# Nanobody variants against a blue copper domain

The nanobody covered a surface of β-strands and adjoining loops on a blue (type 1) copper domain-containing protein from Actinomycetota. All structures and effects on binding were computed, and none was tested experimentally.

Target sequence: MLADMGMTRMVGGDAPMGARMMLDAAPASTSAGTVTFVASNMGWRTHELVVMPLSDQAAAGRRVAGADGRVAEDDSLGEASSSCAAGSGEGIDAGAVGWVTLRLAPGRYELVCNLKNHYVNGMYEELTIR

Starting nanobody: EVQLVESGGGLVQPGGSLRLSCAASGRTFSIYFMAWYRQAPGKGRELVAGIFSSGITFYADSVKGRFTISRDNAKNTLYLQMNSLRPEDTAVYYCAAVPLSRRGSMVKIVNDTAYWGQGTLVTVSS

Numbering ran sequentially along each chain, without an antibody scheme. Binder CDR3 residues 106–110 lay like an added strand, hydrogen-bonding to the target backbone at Asp24 and Ala26 on one side and Thr36, Val38 and Ser40 on the other. CDR2 and framework side chains covered target Val38, Val97 and Trp99. Each round made substitutions in the parent, the best binder so far, and was compared with it.

## The CDR3 strand and its CDR2 flank

Round 1 combined F52Y, R102A and V110S. Phe52 had touched target Val38, Ser40 and Val97, Arg102 had formed a salt bridge with target Asp24, and Val110 had paired with the backbone of target Thr36. The variant ranked lower. It could not be placed reliably on the target, and no single substitution could be blamed.

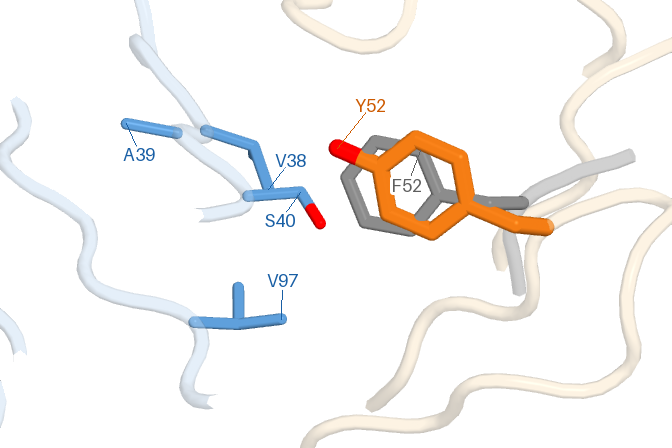
F52Y, with the old side chain gray, the new one orange, and target Val38, Ser40 and Val97 blue. The close-ups each come from a single predicted structure, whose polar contacts are dashed; only those that persist from model to model count as bonds in the text.

Round 2 paired R102Y with K108V, replacing the arginine that bridged to target Asp24 and a lysine whose backbone bonded to target Val38. The variant ranked far higher and became the parent. Tyr102 made no consistent contact, Val108 kept the backbone bond, and binder Met106 reached target His47 and Met123. Valine's preference for strands may have steadied the pairing, although neither substitution was tested alone.

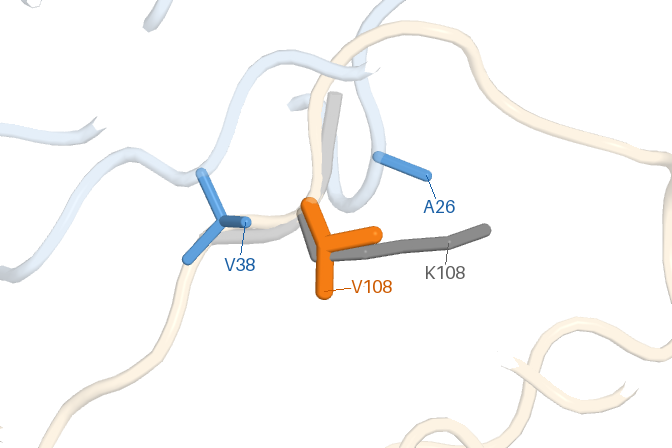
K108V beside target Ala26 and Val38.

In round 3, T113K replaced a threonine hydrogen-bonded to target Thr30. It underperformed heavily in silico. No dependable binding mode emerged, but a long, positive side chain plausibly suited this polar edge poorly.

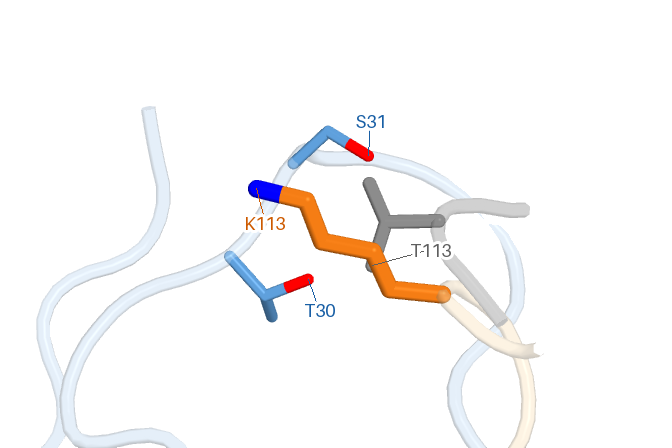
T113K, overlaid on the parent's pose, near target Thr30 and Ser31.

Round 4 introduced S105K, V107H and V108F. Ser105 had grazed target Asp24 and Ala26. Val107 had bonded to their backbones while resting against target Ala25, Ala39 and Leu49, and Val108 had paired with target Val38. The ranking fell sharply. The binder's position was uncertain, though a polar ring at 107 may have fitted that small hydrophobic site badly.

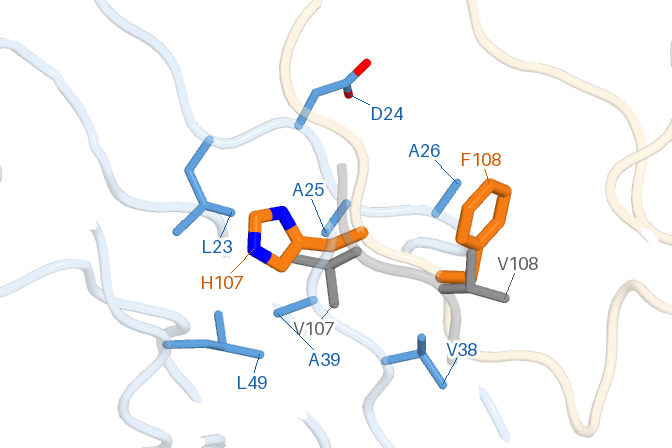
V107H and V108F among target Ala25, Val38, Ala39 and Leu49.

Round 5 made S105N and V107L, changing the same serine near target Asp24 and the valine against target Ala25, Ala39 and Leu49. This pair ranked far lower. Without a reliable complex the cause stayed open, but leucine is longer than valine and lacks its strand-favoring β-branch.

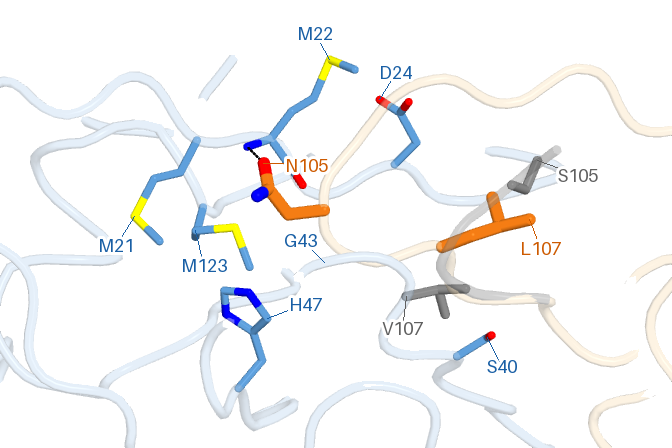
V107L and S105N with target Met22, Asp24, Ser40 and His47.

In round 6, F58W enlarged a CDR2 ring that lay against target Val38, Val97 and Trp99. It underperformed the parent by a wide margin in silico. The model found no convincing placement, suggesting that the bulkier indole did not fit where phenylalanine had.

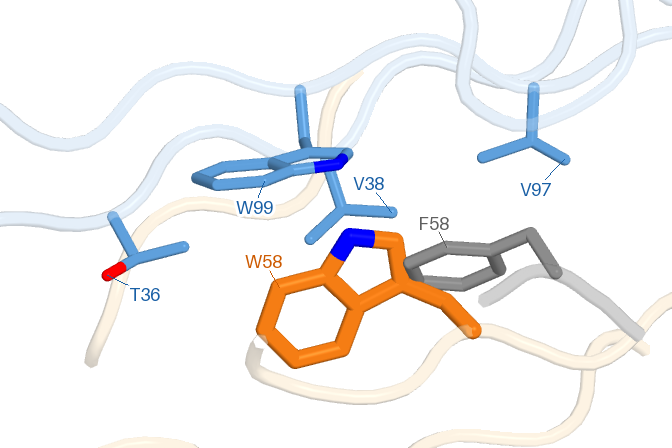
F58W beside target Val38, Val97 and Trp99.

## Around target Thr36, Phe37 and Val38

Round 7 tested I109Y. Ile109 had touched target Ala26, Phe37 and Leu127 and bonded to the Ala26 backbone. Tyrosine outperformed it in silico and was carried forward. The new residue kept those neighbors, reached target Pro27 and Thr30, and hydrogen-bonded to the backbone of Pro27 instead of Ala26. This wider coverage probably outweighed losses elsewhere: binder Met106 left target His47 and Met123, and binder Val107 lost its bond to target Ala26.

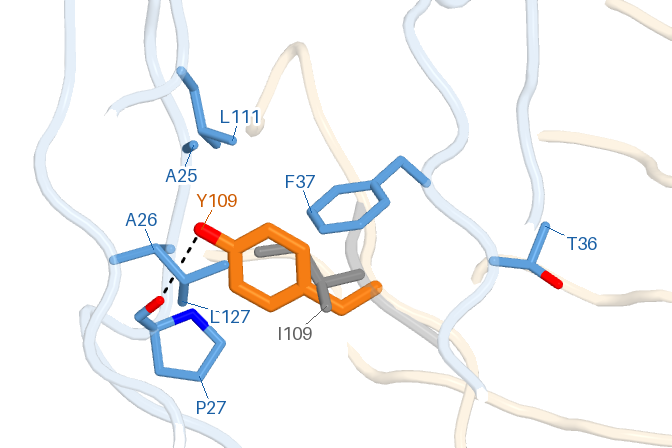
I109Y among target Ala26, Pro27, Phe37 and Leu127.

Round 8 combined Y109I with V110I, changing the tyrosine that spanned target Pro27 and Phe37 and the valine paired with target Thr36. The variant ranked lower. Ile109 gave up target Pro27 and Thr30, while it and binder Val107 regained their bonds to target Ala26. Ile110 added side-chain contact with target Thr36. Either substitution could have caused the decline.

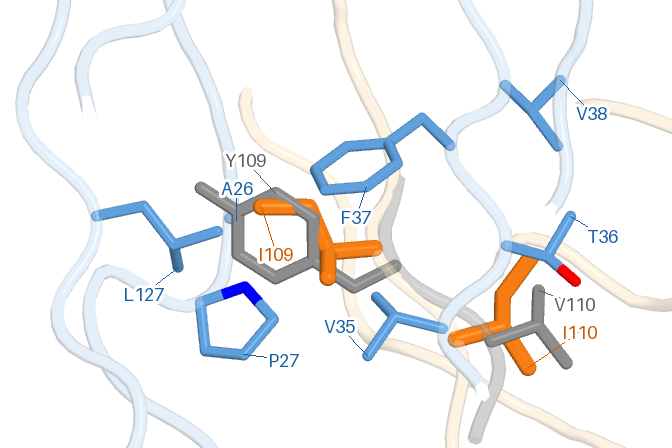
Y109I and V110I with target Pro27, Thr36, Phe37 and Leu127.

Round 9 brought together F52R, R103Y and V110I. Phe52 had covered target Val38, Ser40 and Val97, Arg103 held this parent's salt bridge to target Asp24, and Val110 had paired with target Thr36. The result ranked far below the parent. Its placement was unresolved, but charge on a hydrophobic patch and removal of the bridging arginine were both possible costs.

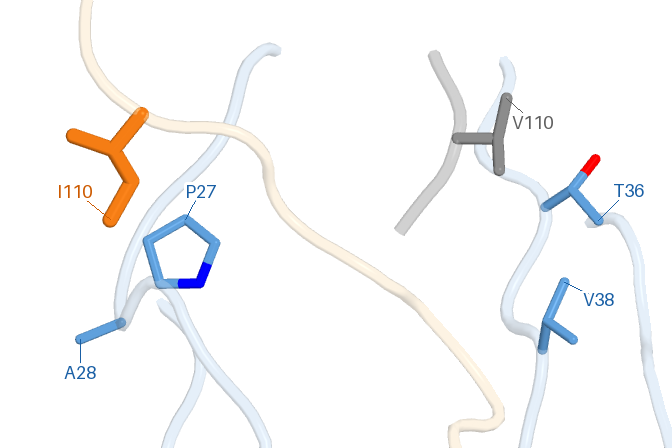
V110I, overlaid on the parent's pose, near target Thr36 and Val38.

In round 10, M106F accompanied V110I. Met106 had touched target Met42 and bonded to the backbone of target Ser40, as Val110 had to target Thr36. The pair underperformed in silico. Both backbone bonds survived, and Phe106 leaned on target Met1 and Ser40 instead of Met42, a shift that did not clearly explain the result.

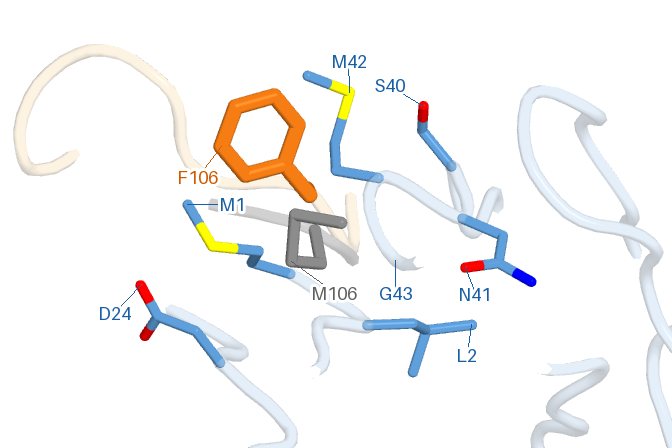
M106F near target Met1, Ser40 and Met42.

Round 11 isolated V110I, at the valine paired with target Thr36. Alone, it ranked far lower. The backbone bond persisted and binder Tyr109 lost contact with target Ala26, a small change for so large a drop.

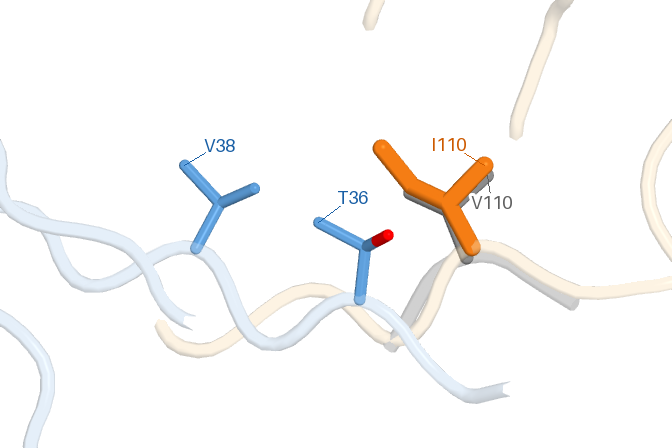
V110I beside target Thr36 and Val38.

Round 12 tried V110L, again opposite target Thr36. Leucine strongly underperformed valine in silico. The contacts were unchanged and offered no explanation.

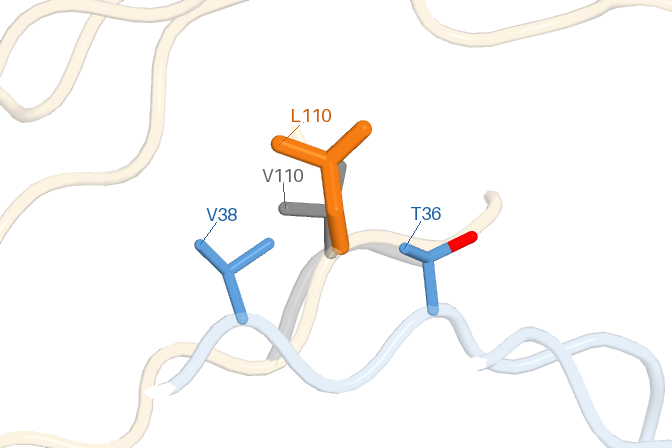
V110L beside target Thr36 and Val38.

Round 13 joined Y109I to V110L, altering the residues bonded to target Pro27 and Thr36. This variant ranked well below the parent, by a large margin. Ile109 returned to the narrower footprint on target Ala26, Phe37 and Leu127, and Leu110 kept its backbone bond. Binder Val107 gained contacts with target Leu23, Ala26 and Ala39, apparently without compensating.

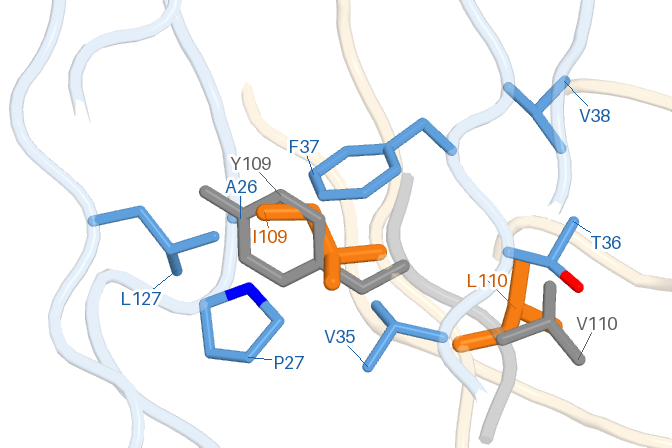
Y109I and V110L with target Ala26, Pro27, Thr36 and Phe37.

Round 14 combined F52Y, R103K and Y109I. The original residues had, respectively, covered target Val38, Ser40 and Val97, bridged to target Asp24, and spanned target Pro27 and Phe37. A steep drop in rank followed. No trustworthy complex was obtained, so the contributions could not be separated.

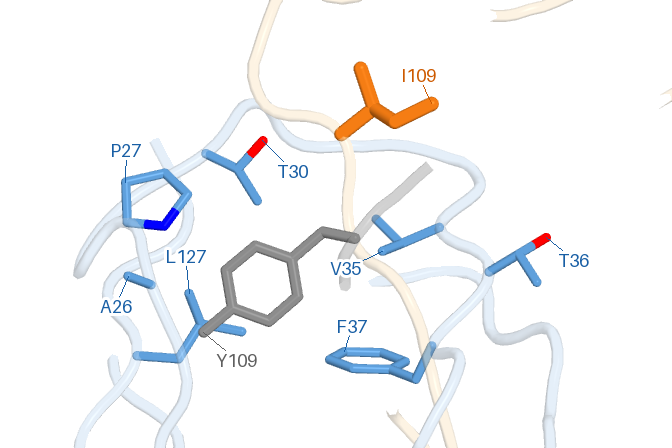
Y109I, overlaid on the parent's pose, near target Pro27, Thr30 and Phe37.

## The center and ends of the CDR3 strand

Round 15 made S101L and V108H. Ser101 had only brushed target Ala26, and Val108 had paired with target Val38. The variant ranked lower. Leu101 found no lasting partner, His108 kept the backbone bond, and binder Asp61 met target Ser83. Losing the β-branch at 108 may have contributed.

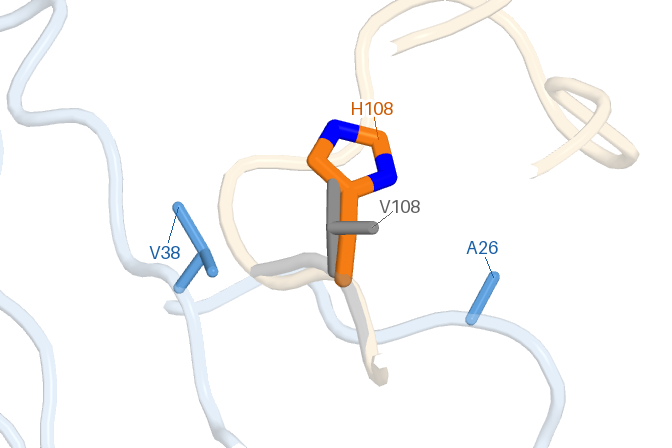
V108H beside target Ala26 and Val38.

In round 16, Y59T and V108Y changed a tyrosine at the fringe of target Trp99 and the valine opposite target Val38. The combination underperformed in silico. Contacts at both positions stayed the same, leaving the result unexplained, though consistent with a preference for valine at 108.

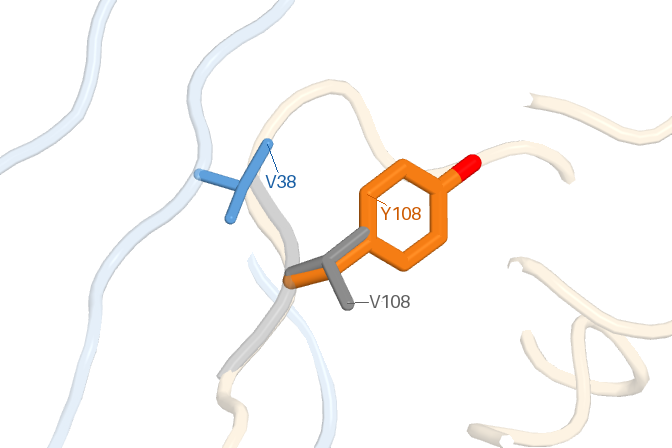
V108Y beside target Val38.

Round 17 paired M106F with V107I. Met106 had bonded to target Ser40 and touched Met42, while Val107 had bonded to target Asp24 and touched Ala25 and Leu49. The pair ranked far lower. The backbone partners swapped: Ile107 bonded to target Ser40, and Phe106 bonded to target Asp24, settling among target residues including Leu23, His47, Ile92 and Met123. The ring's extensive contacts apparently did not make up for the rearranged strand.

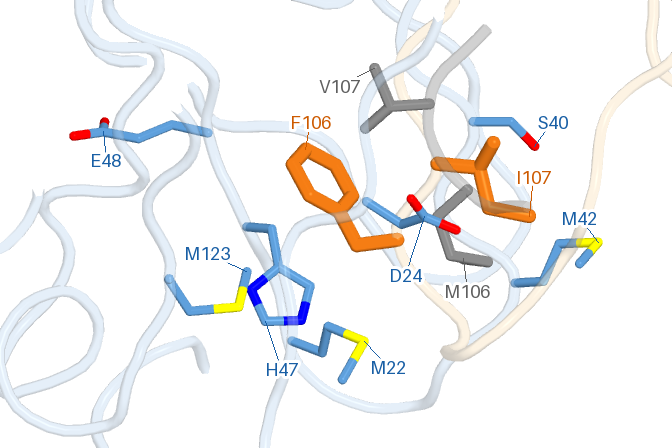
M106F and V107I, with the parent overlaid on the variant's pose, near target Asp24, Ser40 and His47.

Round 18 combined F33L, V110I and T113D. Phe33 in CDR1 had touched target Val38, Val110 had paired with target Thr36, and Thr113 had lightly met target Thr30 and Ser31. The variant outperformed the parent in silico and replaced it. Leu33 had no consistent contact, Ile110 kept its bond and reached target Val38, and Asp113 hydrogen-bonded to target Ser31. Binder Asp61 and Lys64 engaged target Cys84 and Ser82, and binder Val107 regained its bond to target Ala26. Since V110I alone had fared poorly, its effect probably depended on its partners: the smaller Leu33 may have made room, or Asp113 may have offset its cost.

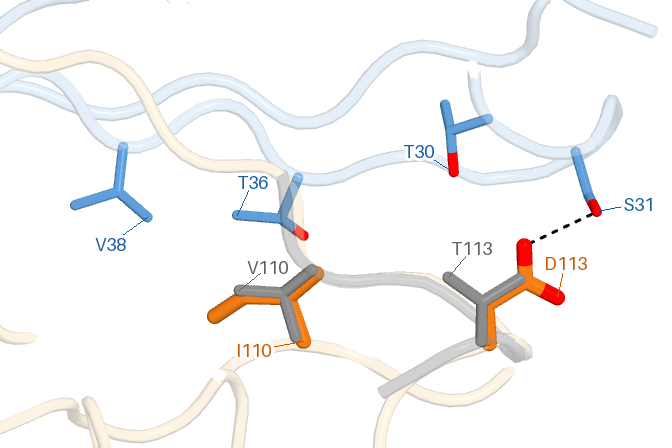
V110I and T113D with target Thr30, Ser31, Thr36 and Val38.

## The whole interface

The round 18 variant was the best overall, carrying F33L, R102Y, K108V, I109Y, V110I and T113D. It ranked far higher than the starting nanobody, and its interface was predicted with moderate confidence.

Final nanobody: EVQLVESGGGLVQPGGSLRLSCAASGRTFSIYLMAWYRQAPGKGRELVAGIFSSGITFYADSVKGRFTISRDNAKNTLYLQMNSLRPEDTAVYYCAAVPLSYRGSMVVYINDDAYWGQGTLVTVSS

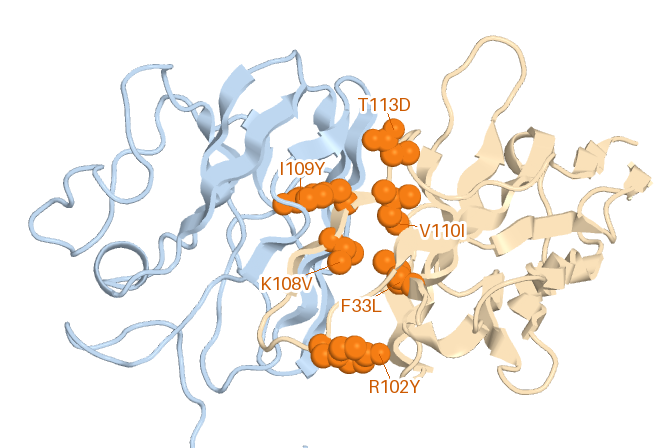
The final complex, with the target pale blue, the binder pale orange, and side chains that differ from the start as orange spheres.

The predictions favored a binder whose residues 106–110 paired backbone to backbone with the target. They preferred methionine at 106, a compact valine at 107 against target Ala25, Ala39 and Leu49, and valine at 108. Tyrosine at 109, offering a ring and a hydrogen bond near target Pro27 and Phe37, was the only gain traced to a single substitution.

Around this strand, the favored designs kept binder Phe52 and Phe58 on the hydrophobic patch of target Val38, Val97 and Trp99. They also placed an arginine near target Asp24 and a short polar or acidic residue at 113 near target Thr30 and Ser31.

The predictions disfavored tryptophan at binder position 58, lysine at 113, and isoleucine or leucine at 110 as a lone change. Replacing Phe52, enlarging Val107 and placing rings at 106 or 108 also accompanied lower ranks, although these were tested only in combinations.